How does a protein grip a surface that is partly greasy and partly charged? That was the problem posed by this site on a cyanobacterial 2Fe-2S ferredoxin, where hydrophobic side chains on helices lay among acidic and basic ones, next to an acidic loop.

The target sequence was: MTTVRICQHNSCRKQGAAKVLKAFQTLAPDEVSIEPCRCLGHCGNGSMVLVLPDEIWYCRVLPEEVAAIVDRHLIHGQPIKPMLYRKFHPDQN

The starting binder, a nanobody, was: QLQLVESGGGLVQAGGSMRLSCAASRNDEIALMGWHRQAPGKQRELVAKIFRKYIYYADSVKGRFTISRDNTKNTVYLQMNSLKVEDTAVYYCAAFNILTVKTYWGQGTQVTVSS

Backbone model:
């Protein structure tokens, strides 16, 4: 079961995380669970999004980018490499 | 400001068909479009929604209703077949704009299915 956690800590909310959450809740397939969460220790990297169970981290996510994540990653299984949080996803290309 | 113009409602006999249309007045980053309905005395419920290739139907309408979208016209359609009296409701078009992060609603169109 795919779960998307979206940080709602104050620093992420200043970067638009509430709008990011609403966009995911609206666009994601019904079988995907969308969960707000507390900061996971990565505040200051903009709006943070974690896709489980594969532990794919996105940083600095803007609301307008959510449609692409839903379409490419959640529906078609293709993480968007340029958007990945490099600390946890070092560039292998 | 985004406006939704619904058309196609009216009176139809049970077993009949009807097609609803909803056109968005602007082409501004509408990601998802869909249809909801509200029967008398009930809460508004989602009927169908479409986002790119992802389509959802409520269980009560699967196999009878078909949603489609013409992105060049920012128009969503609901083809309703094998209509039942319990499909009687006000049908509302909805559109989600990813830039404003808001859902916009039409004023609704009455669909009445008589036996």
């Amino acid at each position: 079961m795919t779960t998307v956690r979206i940080c709602q800590h104050n620093s992420c909310r200043k970067q638009g995380a509430a709008k990011v959450l609403k966009a995911f809740q609206t666009l994601a397939p019904d079988e995907v669970s969308i969960e707000p969460c507390r900061c996971l220790g990565h505040c200051g990297n903009g709006s943070m999004v974690l896709v489980l169970p594969d532990e794919i981290w996105y940083c600095r996510v803007l609301p307008e980018e959510v449609a692409a994540i839903v379409d490419r990653h959640l529906i078609h299984g293709q993480p968007i490499k340029p958007m990945l949080y490099r600390k946890f996803h070092p560039d292998q290309n | 400001q985004l406006q939704l113009v619904e058309s196609g409602g009216g009176l139809v006999q049970a077993g009949g068909s009807m097609r609803l249309s909803c056109a968005a007045s602007r082409n501004d980053e509408i990601a998802l479009m869909g249809w909801h309905r509200q029967a008398p005395g009930k809460q508004r419920e989602l009927v169908a929604k479409i986002f790119r290739k992802y389509i959802y139907y409520a269980d009560s309408v699967k196999g009878r209703f078909t949603i489609s979208r013409d992105n060049t016209k920012n128009t969503v359609y609901l083809q309703m077949n094998s209509l039942k009296v319990e499909d009687t409701a006000v049908y509302y078009c909805a559109a989600f704009n990813i830039l404003t992060v808001k859902t916009y609603w039409g004023q609704g169109t009455q669909v009445t299915v008589s036996s």

Numbering runs sequentially along each chain and follows no antibody scheme. All structures were modeled, and every effect on binding is a computed estimate that no experiment has tested.

On the target, Leu27, Ala67, Val70 and Ile75 formed a hydrophobic patch bordered by Asp71, while the loop carried Pro29, Asp30 and Glu31. The nanobody met this site with all three binding loops, CDR1, CDR2 and CDR3. Each variant was made from, and compared with, the best design so far, which I call the parent.

## Variant 1: Y54K

With Y54K in CDR2, predicted binding was far weaker. The binder's Tyr54 had rested against target Pro29 and Ile75 and hydrogen-bonded to the Asp30 backbone, whereas the mutant could not be placed reliably. A flexible, charged lysine probably could not replace that combination of flat ring and polar contact.

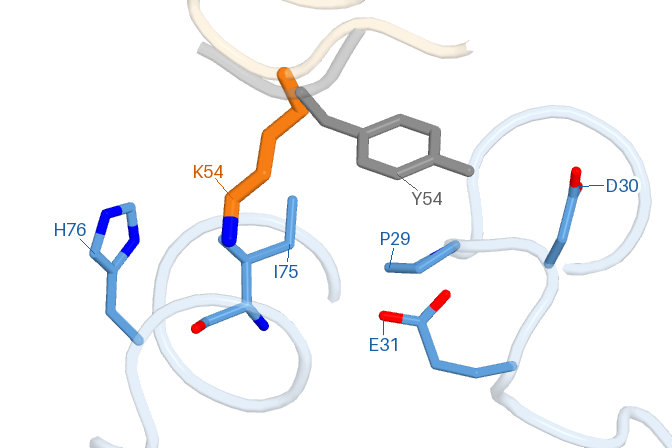
Y54K is overlaid on the parent's pose, with the old side chain gray, the new one orange, and target Pro29, Asp30, Glu31, Ile75 and His76 blue. In every panel, a dashed line is a polar contact in that particular model; the text counts only contacts that most of the models share.

## Variant 2: L32F

L32F, in CDR1, scored far below the parent. The leucine had touched target Leu27, and with phenylalanine the binding mode became uncertain. Both are hydrophobic, so the larger, rigid ring may simply have lacked room.

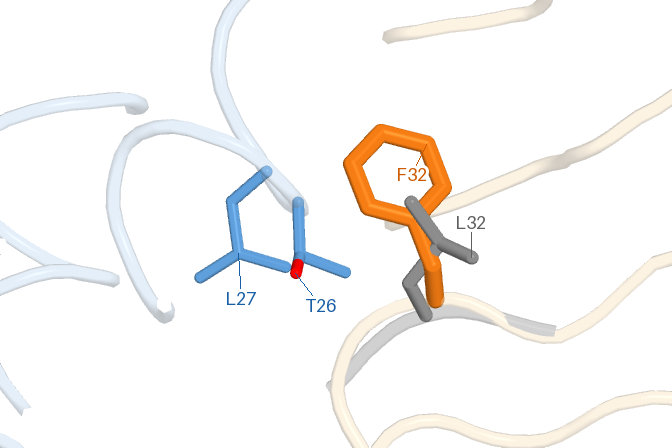
L32F is overlaid on the parent's pose beside target Thr26 and Leu27.

## Variant 3: K53T

The CDR2 mutation K53T greatly increased predicted affinity, and this variant became the parent. Lysine had made no lasting contact, and threonine only grazed target Ile75 and His76. Such light contact hardly explains the gain; perhaps removing a long, charged chain helped the neighboring aromatic residues settle.

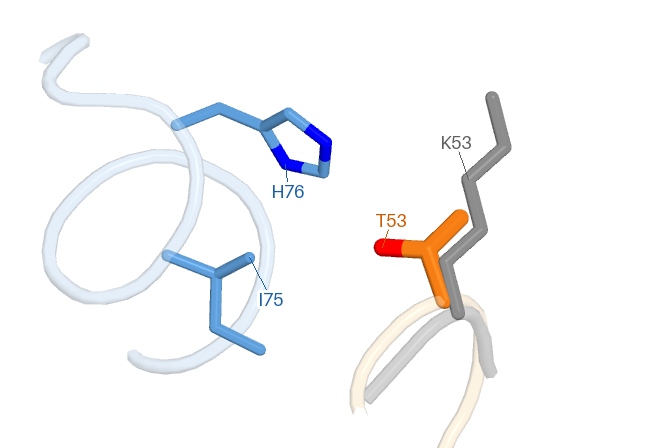
K53T is shown with target Ile75 and His76.

## Variant 4: F96L/I98F

Two CDR3 mutations, F96L/I98F, together made predicted binding much weaker. The binder's Phe96 had covered target Ala23, Thr26 and Leu27, and its Ile98 had lain against Pro63 and Glu64. No dependable pose remained. Both replacements were hydrophobic, which suggests that shape mattered, though neither could be blamed individually.

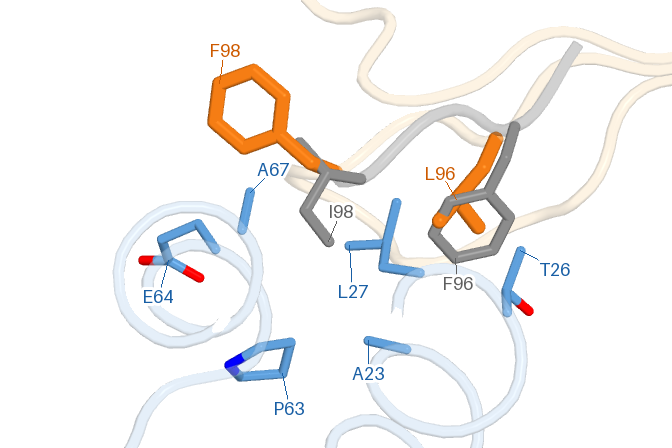
F96L/I98F appears with target Ala23, Thr26, Leu27, Pro63, Glu64 and Ala67.

## Variant 5: V101I

V101I, also in CDR3, left predicted affinity essentially unchanged. Isoleucine kept valine's contacts with target Lys19 and Lys22 and reached Pro63, but the binder's Ile98 lost its own contact with that proline. This looked like an even trade, and valine stayed.

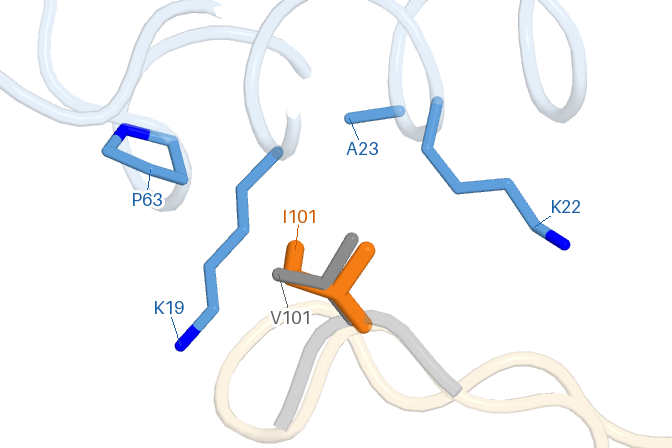
V101I is drawn beside target Lys19, Lys22, Ala23 and Pro63.

## Variant 6: F51V/V101E

The F51V/V101E variant was predicted to bind far more weakly. In CDR2, Phe51 had spanned target Leu27, Ala67, Val70, Asp71 and Ile75, while the binder's Val101 had leaned on Lys19 and Lys22. The mutant found no convincing placement. Valine probably covered too little of the patch, but the new charge at 101 may also have contributed.

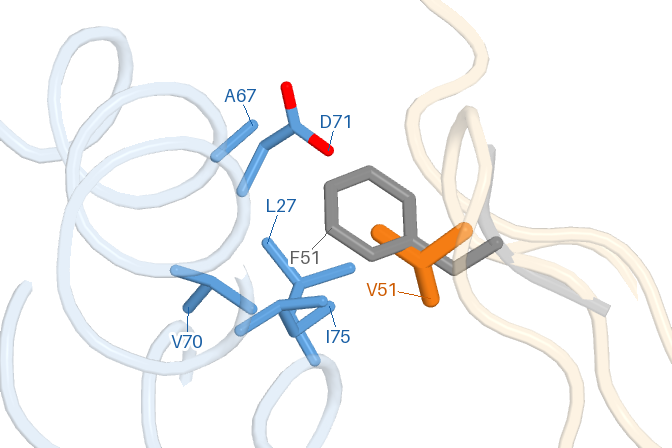
F51V is shown among target Leu27, Ala67, Val70, Asp71 and Ile75.

## Variant 7: T53S/K102E

T53S/K102E scored about level with the parent and was not kept. Serine brushed target Ile75 and His76 as threonine had, consistent with a small polar residue sufficing there. In CDR3, glutamate skimmed target Lys22, where lysine had lacked a regular partner, but the opposite charges brought no evident benefit.

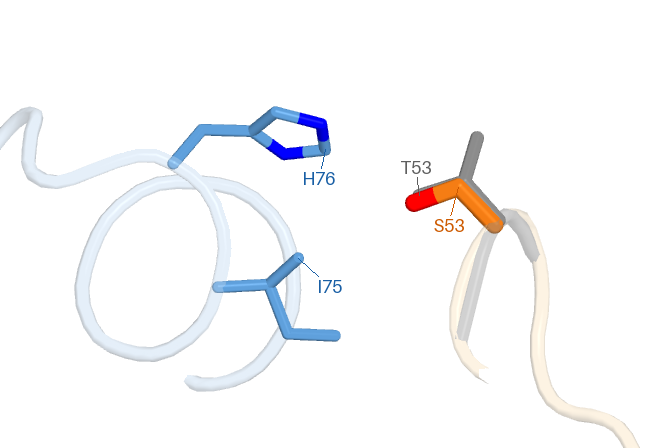
T53S appears next to target Ile75 and His76.

## Variant 8: F51N/R52N

Predicted affinity decreased sharply with F51N/R52N. The parent had laid Phe51 on the hydrophobic patch and salt-bridged Arg52 to target Asp71; the variant had no trustworthy pose. A small amide seems a poor match for a greasy surface, although the two mutations were not separated.

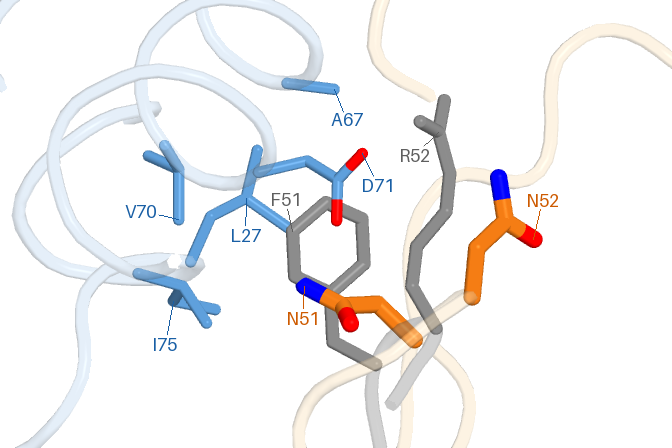
F51N/R52N is drawn with target Leu27, Ala67, Val70, Asp71 and Ile75.

## Variant 9: F51Y/V101N

For F51Y/V101N, predicted binding was much weaker. Both mutations added polarity where nonpolar side chains had met the target, at the central patch and at Lys19 and Lys22, and the complex was no longer well defined. Burying a hydroxyl or amide without a partner is costly, and either might have been responsible.

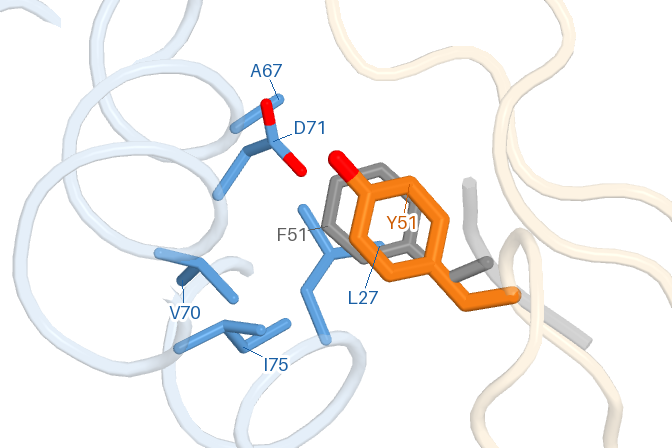
F51Y is shown against target Leu27, Ala67, Val70, Asp71 and Ile75.

## Variant 10: R52P

R52P scored far below the parent. Arginine had lain against target Asp71 and paired with its charge, while the proline variant could not be positioned with confidence. Proline also restricts the backbone and lacks an amide hydrogen, so it may have distorted CDR2.

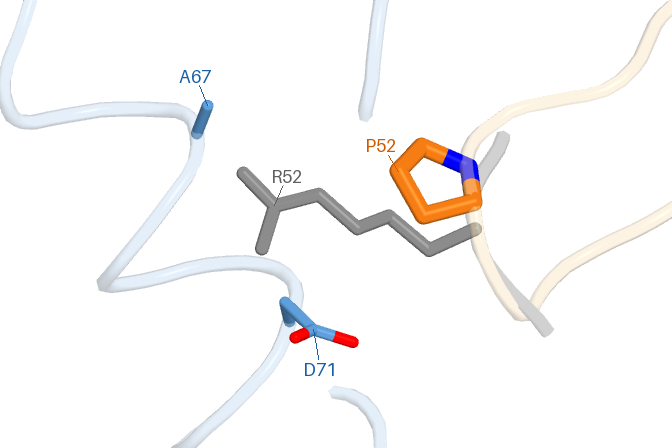
R52P appears with target Ala67 and Asp71.

## Variant 11: E29G/Y56R

With E29G/Y56R, predicted affinity increased, and both mutations were carried forward. In CDR2, tyrosine's packing against target Asp30 gave way to an arginine salt bridge with Glu31. Binder position 29, in CDR1, made no persistent contact before or after, and the binder's Leu32 eased away from target Leu27. Both mutations made the nanobody more positive, which may have suited the acidic loop, but neither was tested alone.

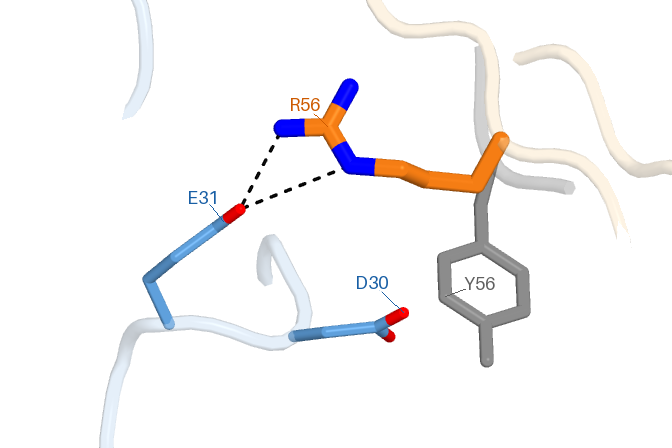
Y56R is drawn beside target Asp30 and Glu31.

## Variant 12: L32Q/R52Q

L32Q/R52Q was predicted to bind about as tightly as the new parent, which was retained. Like leucine, Gln32 only grazed target Thr26 and Leu27. Gln52 stayed against target Asp71 without the salt bridge, and the binder's Tyr54 gained a hydrogen bond to Glu31. The bridge therefore seemed dispensable, at least in this combination.

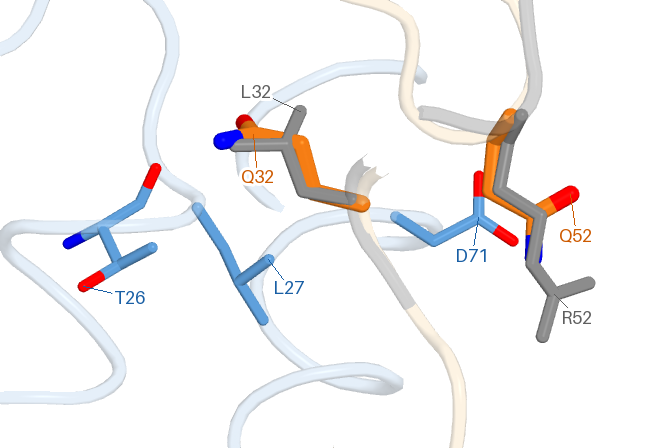
L32Q/R52Q is shown with target Thr26, Leu27 and Asp71.

## Variant 13: R56K

R56K made little difference to predicted binding, so arginine stayed. Lysine rested against target Asp30 instead of bridging to Glu31, suggesting that this particular ion pair was not essential.

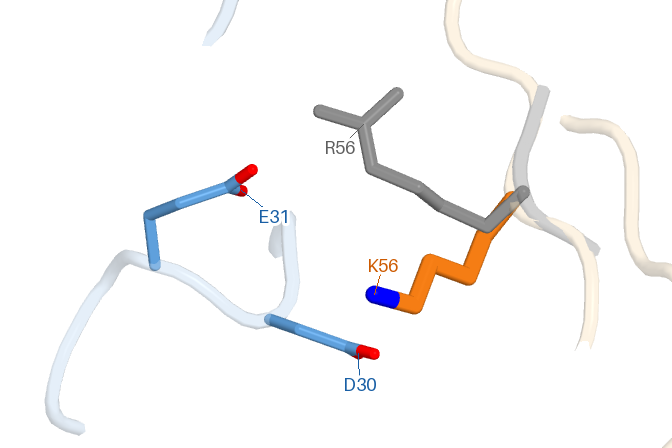
R56K appears beside target Asp30 and Glu31.

## Variant 14: R56N

Predicted affinity held steady with R56N, and the parent remained. Asparagine exchanged the bridge to target Glu31 for a hydrogen bond to Asp30. Apparently a neutral polar group could serve this loop as well as a positive charge.

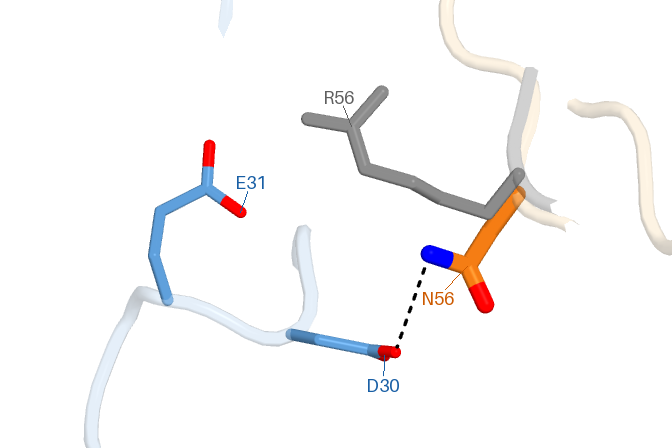
R56N is drawn with target Asp30 and Glu31.

## Variant 15: R52Y/R56K

The R52Y/R56K variant was predicted to bind more weakly. Tyr52 touched target Asp71 but lost the salt bridge, while Lys56 bridged to Asp30 in place of Glu31. Since R56K alone had been neutral, tyrosine was the likelier cause. Glutamine had been tolerated at 52, so the ring's bulk may have mattered more than the lost charge.

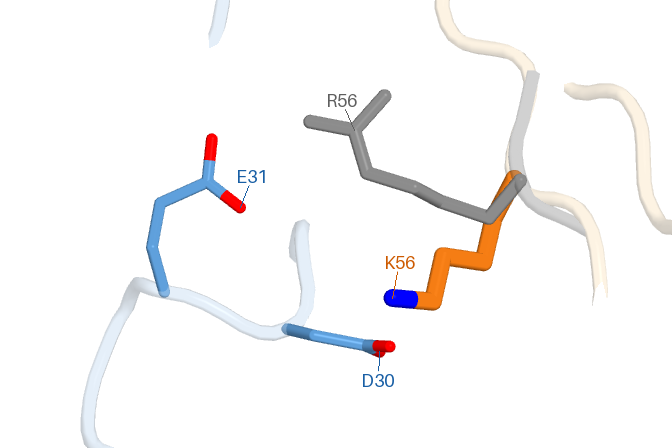
R56K from this pair is shown near target Asp30 and Glu31.

## Variant 16: K49M

K49M, in CDR2, greatly decreased predicted affinity. Lysine had formed a salt bridge with target Asp30, and with methionine no reliable arrangement emerged. The two side chains are similar in size, so the missing charge was the probable reason.

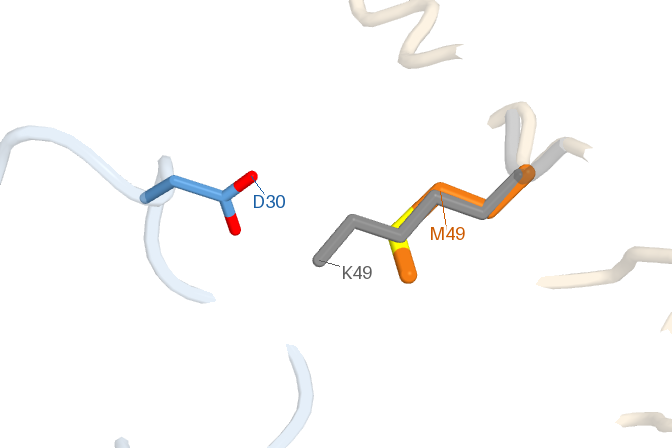
K49M is overlaid on the parent's pose beside target Asp30.

## Variant 17: A31V

A31V, in CDR1, scored about the same as the parent and was not adopted. Valine lay against target Leu27 as alanine had. The binder's Leu32 gained packing against Thr26 and Leu27, but its Thr53 lost a hydrogen bond that the parent made to His76, possibly offsetting that gain.

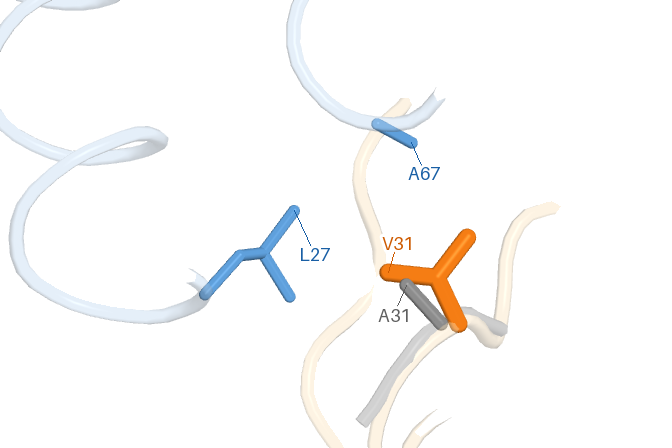
A31V appears with target Leu27 and Ala67.

## What this target wants

The best design overall carried E29G/K53T/Y56R and was predicted to bind far more tightly than the start, with a confidently modeled interface.

Its sequence was: QLQLVESGGGLVQAGGSMRLSCAASRNDGIALMGWHRQAPGKQRELVAKIFRTYIRYADSVKGRFTISRDNTKNTVYLQMNSLKVEDTAVYYCAAFNILTVKTYWGQGTQVTVSS

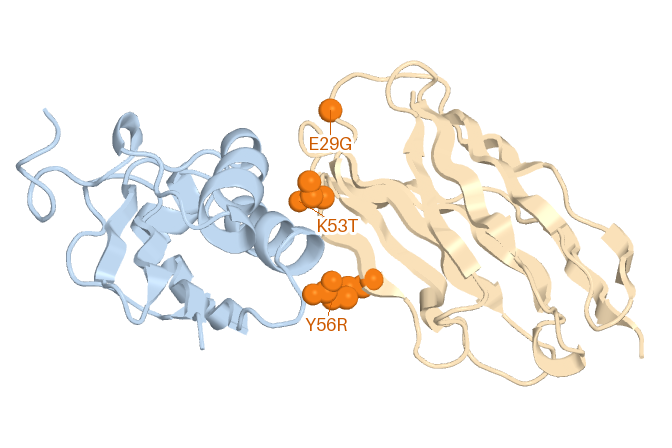
The whole complex shows the target in pale blue and the binder in pale orange, with E29G/K53T/Y56R marked by orange spheres.

The predictions favored an aromatic core on the binder: Phe51 on target Ala67, Val70, Asp71 and Ile75, Tyr54 on Pro29, Ile75 and the Asp30 backbone, and Phe96 on Ala23, Thr26 and Leu27. Aliphatic side chains at binder positions 31, 98 and 101 completed the packing. The evidence for positions 51, 96 and 98 came only from paired mutations.

Around that core, the models favored the binder's Lys49 opposite target Asp30, and a small polar residue at 53 near His76. Binder position 56 accepted arginine, lysine or asparagine against the acidic loop, and position 52 accepted arginine or, alongside L32Q, glutamine against Asp71. The contribution of the binder's Gly29 remained unresolved.

The predictions disfavored lysine at binder position 53 or 54, phenylalanine at 32, methionine at 49, proline and probably tyrosine at 52, and paired changes that reshaped the hydrophobic contacts or made them more polar.